# Shaping a minibinder for SAP18

The target is the histone deacetylase complex subunit SAP18 from Drosophila melanogaster.

Target sequence: MANVESMIVEEKTQVKQIDREKTCPMLLRVFCSTGRHHSVSEYMFGNVPTNELQIYTWQDATLHELTSLVRDVNPDTRKKGTYFDFAVVYPNFRSNHFQMREIGVTCTGQKGIDDNKTLAQAKFSIGDFLDISITPPNRLPPTARRQRPY

Starting binder: SKEEIEAQIREVEAAQREEWQKVVEALKAAGNLSEAVRKEILSFPKSEKARELYKQLRDLYYALRRQ

A model of the two together, with the target as the first chain:
Amino acid sequence: MANVESMIVEEKTQVKQIDREKTCPMLLRVFCSTGRHHSVSEYMFGNVPTNELQIYTWQDATLHELTSLVRDVNPDTRKKGTYFDFAVVYPNFRSNHFQMREIGVTCTGQKGIDDNKTLAQAKFSIGDFLDISITPPNRLPPTARRQRPY
Amino acid sequence: SKEEIEAQIREVEAAQREEWQKVVEALKAAGNLSEAVRKEILSFPKSEKARELYKQLRDLYYALRRQ
Repeated sequence: MANVESMIVEEKTQVKQIDREKTCPMLLRVFCSTGRHHSVSEYMFGNVPTNELQIYTWQDATLHELTSLVRDVNPDTRKKGTYFDFAVVYPNFRSNHFQMREIGVTCTGQKGIDDNKTLAQAKFSIGDFLDISITPPNRLPPTARRQRPY
Repeated sequence: SKEEIEAQIREVEAAQREEWQKVVEALKAAGNLSEAVRKEILSFPKSEKARELYKQLRDLYYALRRQ
């Protein structure tokens, strides 16, 4: 939990307010998967996972806002209790491979600590990808997940 | 150099801002136009010029990260 001092100093003195009328939106390349993130190897050799979602947004976009955009285009993710685990996929030029950094989690129908985290605060850079692991409600261990009558 | 790359980034961002300003001004002038017309005006991010500027900016950020 951030204390009051951190909120006052850093948000007031470090806030890069985005005037969306004066700032060109950037392309956010988004890749979703159920219950897991894609392997970073799927990003090697100029490859990306299938089913790319393209979102034009700004550095001040929050994980809550991004969750809403994903729900608008993916009806299966609209159920209350659905978790969205966000990760940034970025290049490592030393190893010539991509790496992944988890940046936060949101949940449909619940307020969470990461909801207001921005892409700027997550240090998203143009050229990075966004990988989202979407976990539906009632995700149980595989053997117990099935709903059988008995 | 890092300073040269950063200067080029600022130039590309300025060009993006100019193109975006045209879209914003068109939306303001359009006022109460239909949703279809507004969507046509907002096609800027998909324009050939916007895509080229994005690619230039991406390559510059990659170059900066190599520094």

Nothing here was measured: every structure and every effect on binding is a computer prediction.

## Mutant 1

Glycine in place of Ser1, lysine in place of Arg38 and proline in place of Lys46 probably send computed binding down, so the starting design remains the incumbent. The backbone of Lys38, in helix 2, hydrogen-bonds to target Arg20, and Pro46 settles against target Tyr56. However, its loop neighbors Phe44 and Pro45 let go of target Cys24 and Tyr56, respectively, which may outweigh the gains.

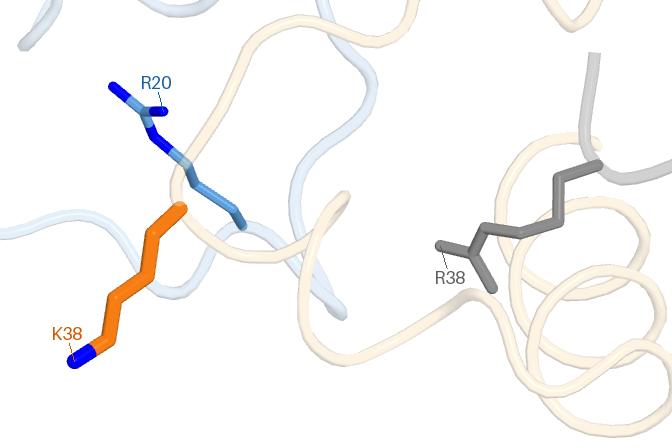
Lysine (orange) in place of Arg38 (gray) beside target Arg20 (blue), with the old binder overlaid on the new pose. Each close-up shows one of several predicted models, with close polar atoms joined by dashes; the text goes by what most predictions agree on, which may be fewer bonds.

## Mutant 2

With histidine in place of Tyr54 and glutamine in place of Arg66, both in helix 3, computed binding is about level, and the incumbent stays. The smaller ring at 54 trades target Leu27 and Ile126 for Met26 and Tyr56. Gln66 rests on target Phe93 as arginine does, suggesting that this contact needs no positive charge.

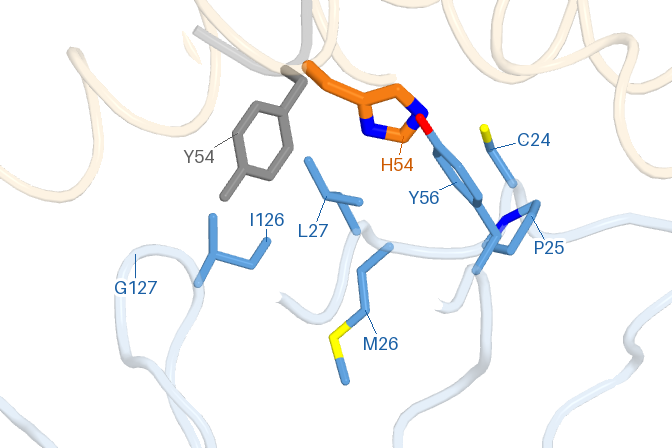
Histidine in place of Tyr54, among target Met26, Leu27, Tyr56 and Ile126.

## Mutant 3

Helix 3 takes phenylalanine in place of Tyr54, arginine in place of Lys55 and tryptophan in place of Tyr62. The calculation shows no real preference, and none is kept. Phe54 still reaches target Leu27. Trp62 exchanges target Pro91 for Phe98 while preserving the hydrogen bond to the backbone of target Gly127. Both sites seem to tolerate another aromatic ring.

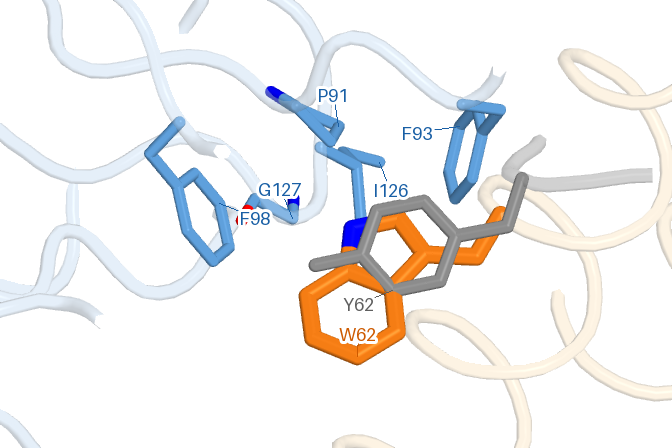
Tryptophan in place of Tyr62, near target Pro91, Phe93, Phe98 and Gly127.

## Mutant 4

Glutamine in place of Trp20, with isoleucine in place of Tyr61, is strongly disfavored by the calculation. In the incumbent, Trp20 of helix 1 lies against target Lys22 through Pro25 and Trp58 and hydrogen-bonds to the target backbone, while Tyr61 of helix 3 covers target Ile126. The mutant cannot be placed reliably. Losing the broad indole ring is a plausible cause, though the changes are not tested separately.

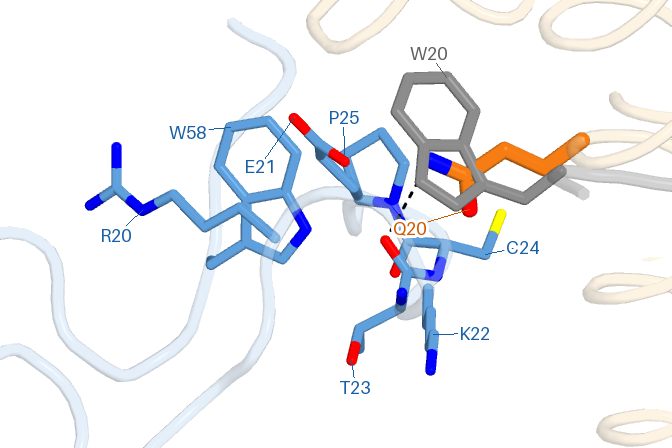
Glutamine in place of Trp20, with target Arg20 through Pro25 and Trp58.

## Mutant 5

This mutant has glutamate in place of Gln21, valine in place of Arg58 and glutamate in place of Arg66. Computed binding hardly moves, and the incumbent stands. In helix 1, the binder's new Glu21 lacks the amide that bonds to the backbone of target Glu21. In helix 3, Val58 and Glu66 still touch target Gly127 and Phe93, respectively. None of the original side chains looks essential.

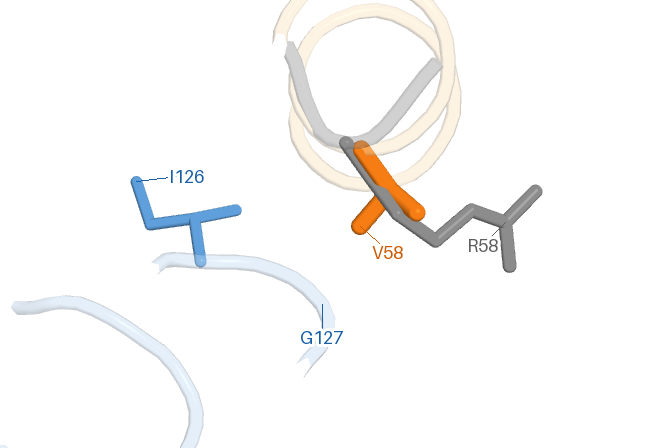
Valine in place of Arg58, beside target Ile126 and Gly127.

## Mutant 6

Lysine in place of Tyr61, lysine in place of Arg65 and tryptophan in place of Arg66 bring computed binding down. These helix 3 positions all still touch the target, but Lys65 gives up arginine's salt bridge with target Asp128 and contact with Pro91, bonding to target Ser125 instead. Lys61 brings a charge near the hydrophobic target Ile126. Either could account for the decline.

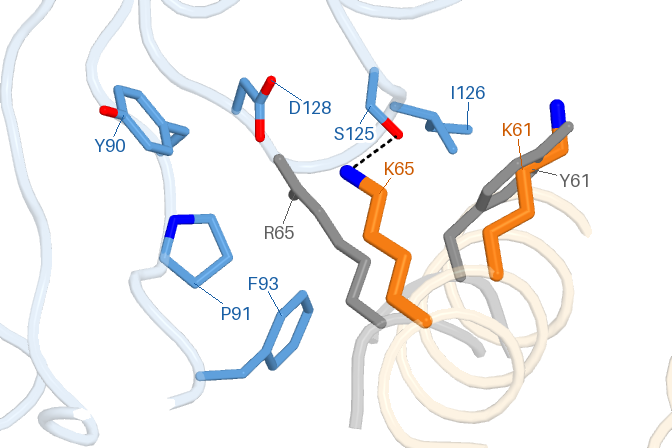
Lysines in place of Arg65 and Tyr61, near target Pro91, Phe93, Ser125, Ile126 and Asp128.

## Mutant 7

With phenylalanine in place of Gln16 and aspartate in place of Tyr62, computed binding goes down sharply. No dependable arrangement of the complex emerges. In the incumbent, Gln16 of helix 1 touches target Cys24, and Tyr62 spans target Pro91, Phe93 and Gly127. A short, charged aspartate probably suits that nonpolar surface poorly, although the bulk of Phe16 may also matter.

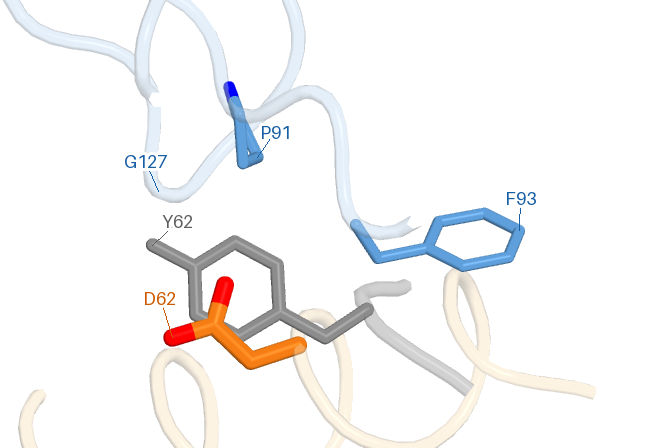
Aspartate in place of Tyr62, with target Pro91, Phe93 and Gly127.

## Mutant 8

Glutamate in place of Ala26 in helix 1 and lysine in place of Asn32 in helix 2 leave computed binding essentially unchanged, and are not retained. Neither position engages the target, before or after. Elsewhere, binder Val37 meets target Arg20 while binder Lys28 loses its salt bridge to target Glu21, among shifts that may cancel out.

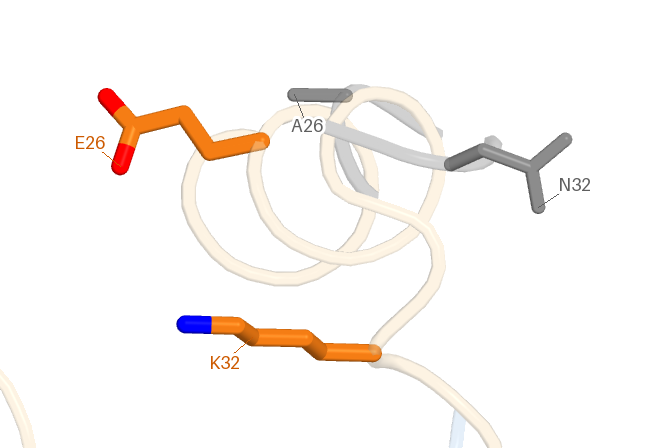
Glutamate in place of Ala26 and lysine in place of Asn32, with no target residue near enough to draw.

## Mutant 9

Leucine in place of Val37, glycine in place of Glu40 and proline in place of Lys46 are favored by the calculation, and this mutant becomes the incumbent. Where valine made no lasting contact, the longer Leu37 reaches from helix 2 to target Arg20, Glu21 and Trp58, and its backbone hydrogen-bonds to that arginine.

In the following loop, Pro46 leans on target Tyr56, binder Ile41 forms a backbone-to-backbone hydrogen bond with the same tyrosine, and binder Lys39 gains a salt bridge to target Asp72. Gly40 only grazes the target, but its flexibility may let the loop lie along the target's strand. No change can claim the credit alone.

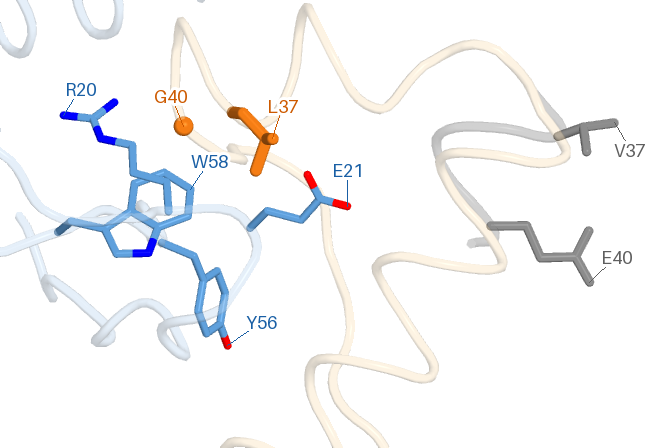
Leucine in place of Val37 and glycine in place of Glu40, near target Arg20, Glu21, Tyr56 and Trp58, with the old binder overlaid on the new pose.

## Mutant 10

Next come lysine in place of Arg38 and aspartate in place of Arg51. Computed binding goes down. Position 38 keeps its backbone bond to target Arg20, and position 51, in helix 3, has no stable contact in either form. The cost may be indirect, since binder Pro46 leaves target Tyr56 and binder Tyr54 leaves target Ile126.

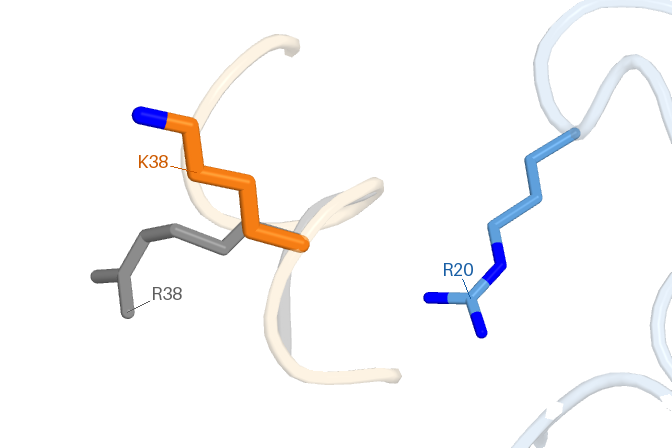
Lysine in place of Arg38, beside target Arg20.

## Mutant 11

Glutamate in place of Ala15, paired with asparagine in place of Ile41, is disfavored by the calculation. Position 15, in helix 1, stays off the interface, and Asn41 preserves the backbone bond to target Tyr56. Nearby, though, binder Lys39 parts from target Asp72 and binder Leu42 from target Leu69. A polar residue at 41 may alter how the loop sits.

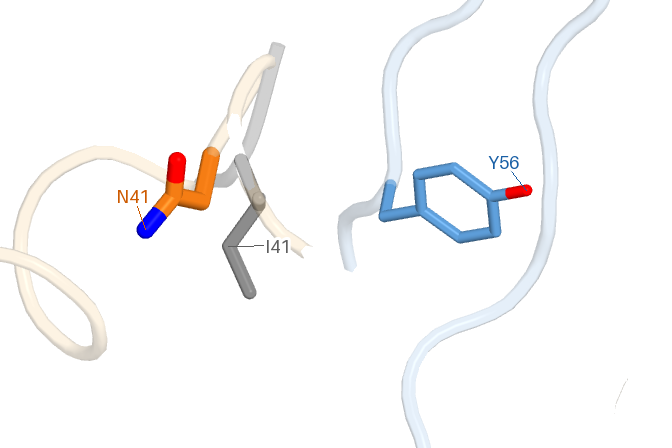
Asparagine in place of Ile41, beside target Tyr56.

## Mutant 12

With tyrosine in place of Arg38 and phenylalanine in place of Pro46, computed binding goes down slightly. Tyr38 merely brushes target Arg20 and Glu65, and the backbone bond to that arginine disappears. Phe46 keeps hold of target Tyr56 and adds target Pro25, but the extra hydrophobic contact apparently falls short of compensating.

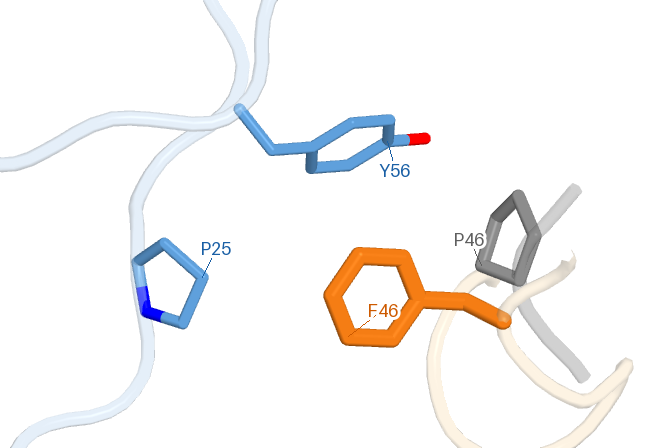
Phenylalanine in place of Pro46, with target Pro25 and Tyr56.

## Mutant 13

Glycine in place of Ser1 and aspartate in place of Arg51 send computed binding up, and both pass into the incumbent. Neither the chain's first residue nor position 51 holds on to the target. Binder Tyr54 does shift, leaving target Ile126 for Met26 and Tyr56 and bonding to the backbone of target Pro25. Each change has already appeared in a rejected mutant, and the contacts do not explain why this pairing helps.

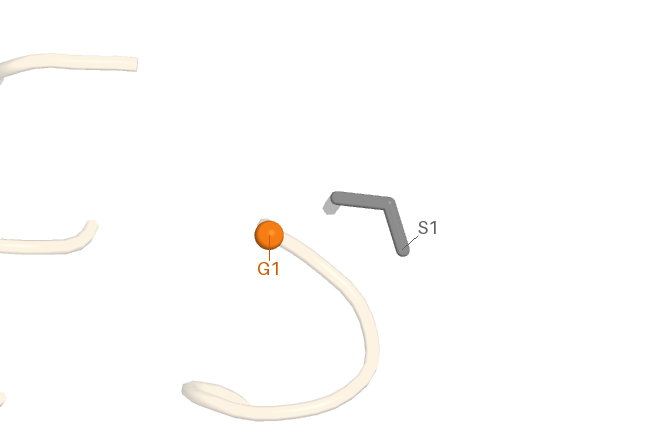
Glycine in place of Ser1, with no target residue close enough to show.

## Mutant 14

Lysine in place of Arg38, now with isoleucine in place of Ala50, is slightly favored by the calculation, giving a new incumbent. Ile50 extends from helix 3 to target Cys24, a nonpolar contact that alanine lacks, while Lys38 keeps the backbone bond to target Arg20. In the binder loop, Ser43 pairs its backbone with that of target Gln54, and Pro45 and Pro46 rest on target Tyr56. Ile50 is a tempting explanation, but it is not tested alone.

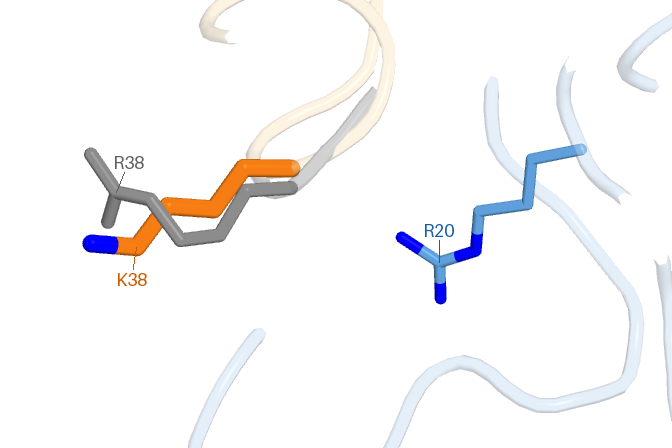
Lysine in place of Arg38, next to target Arg20.

## Mutant 15

The loop receives asparagine in place of Ile41, valine in place of Ser43 and lysine in place of Pro46. Computed binding goes down steeply. Asn41 still bonds to the backbone of target Tyr56, but Val43 loses target Gln54 and Lys46 loses target Tyr56. The whole binder shifts, and its Trp20 gives up target Lys22 and Thr23. The loop seems to help position the helices too.

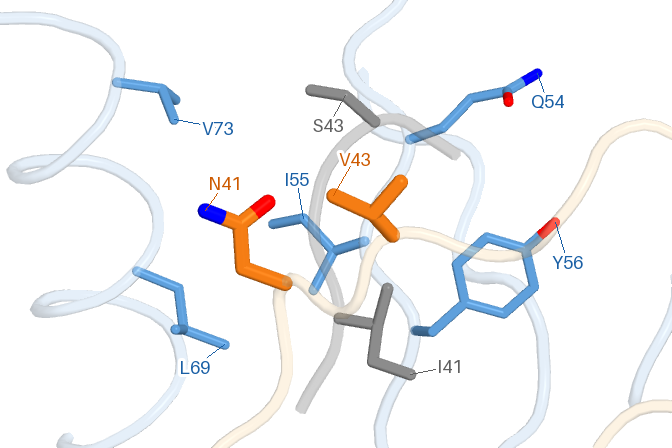
Asparagine in place of Ile41 and valine in place of Ser43, near target Gln54, Ile55, Tyr56 and Leu69.

## Mutant 16

Asparagine in place of Trp20, tryptophan in place of Lys38 and isoleucine in place of Pro45 are heavily disfavored by the calculation. The model finds no trustworthy placement for the binder. The incumbent's Lys38 and Pro45 meet target Arg20 and Tyr56, so either change could contribute. Still, as in mutant 4, a small amide is unlikely to cover the surface that tryptophan does.

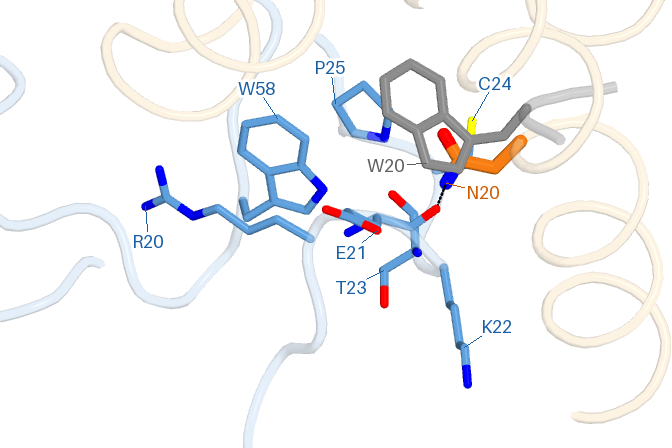
Asparagine in place of Trp20, with target Arg20 through Pro25 and Trp58.

## Mutant 17

With alanine in place of Gly40 and lysines in place of Pro45 and Pro46, computed binding goes far down. Lys45 stays on target Tyr56 and even bonds to the backbone of target Gln54, but Ala40 and Lys46 find no lasting partner. Helix 1 also loses some of its contacts with target Glu21 and Lys22. Glycine and the prolines may together support a loop shape that the replacements cannot.

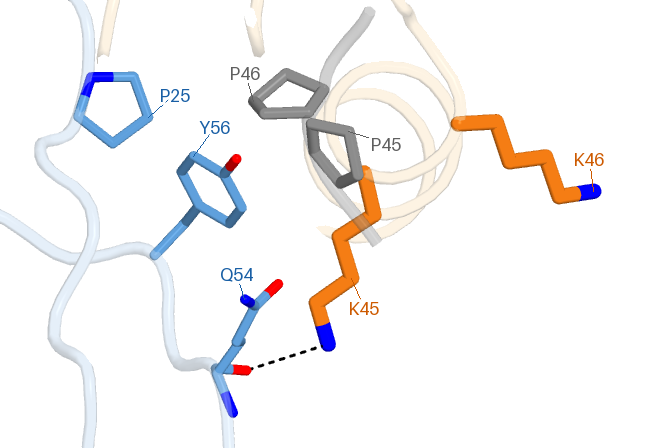
Lysines in place of Pro45 and Pro46, near target Pro25, Gln54 and Tyr56.

## Mutant 18

Phenylalanine in place of Ser43, arginine in place of Asp51 and glutamine in place of Arg66 are strongly disfavored by the calculation. Phe43 loses the backbone pairing with target Gln54, and binder Lys38, Leu42 and Pro45 lose their links to target Arg20, Leu69 and Tyr56, respectively. Gln66 still touches target Phe93, as in the neutral mutant 2. Bulk at 43 is therefore a likelier culprit, though restoring Arg51 may contribute indirectly.

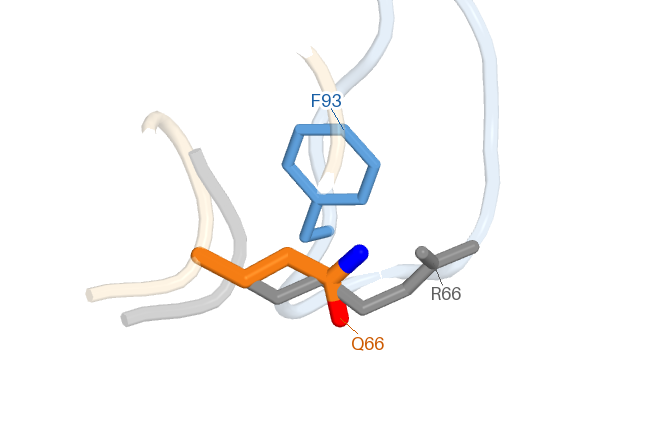
Glutamine in place of Arg66, beside target Phe93.

## The resulting design

Mutant 14 is the best overall, with computed binding far above that of the start. It carries Leu37, Gly40 and Pro46 from mutant 9, Gly1 and Asp51 from mutant 13, and its own Lys38 and Ile50. Its interface is predicted with confidence.

Final binder: GKEEIEAQIREVEAAQREEWQKVVEALKAAGNLSEALKKGILSFPPSEKIDELYKQLRDLYYALRRQ

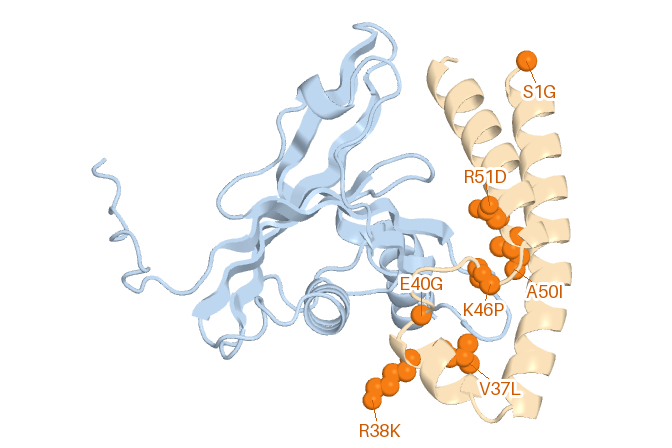
The final complex, with the target pale blue, the binder pale orange and side chains that differ from the start as orange spheres.

## What SAP18 wants from a binder

In helix 1, the predictions favor tryptophan at binder position 20, set against the target's Arg20 to Pro25 loop and Trp58. Hydrophobic side chains from the other helices join it there: leucine at 37 and, more tentatively, isoleucine at 50.

Along the target's Gln54 to Tyr56 strand, they favor a binder loop that makes backbone hydrogen bonds, with glycine at 40, hydrophobic residues at 41 and 42, a small serine at 43 and prolines at 45 and 46. Context matters, since Pro46 also appears in a mutant that probably lowers computed binding.

In helix 3, they favor aromatic rings at 54, 61 and 62 over target Leu27, Ile126, Pro91 and Phe93, plus arginine at 65 opposite target Asp128. Binder positions 21, 58 and 66 appear more forgiving.

The changes to avoid, all judged in combination with others, are small polar residues at 20, aspartate at 62, lysines at 61 and 65, asparagine at 41, bulkier residues at 43, and removal of the loop's glycine and prolines.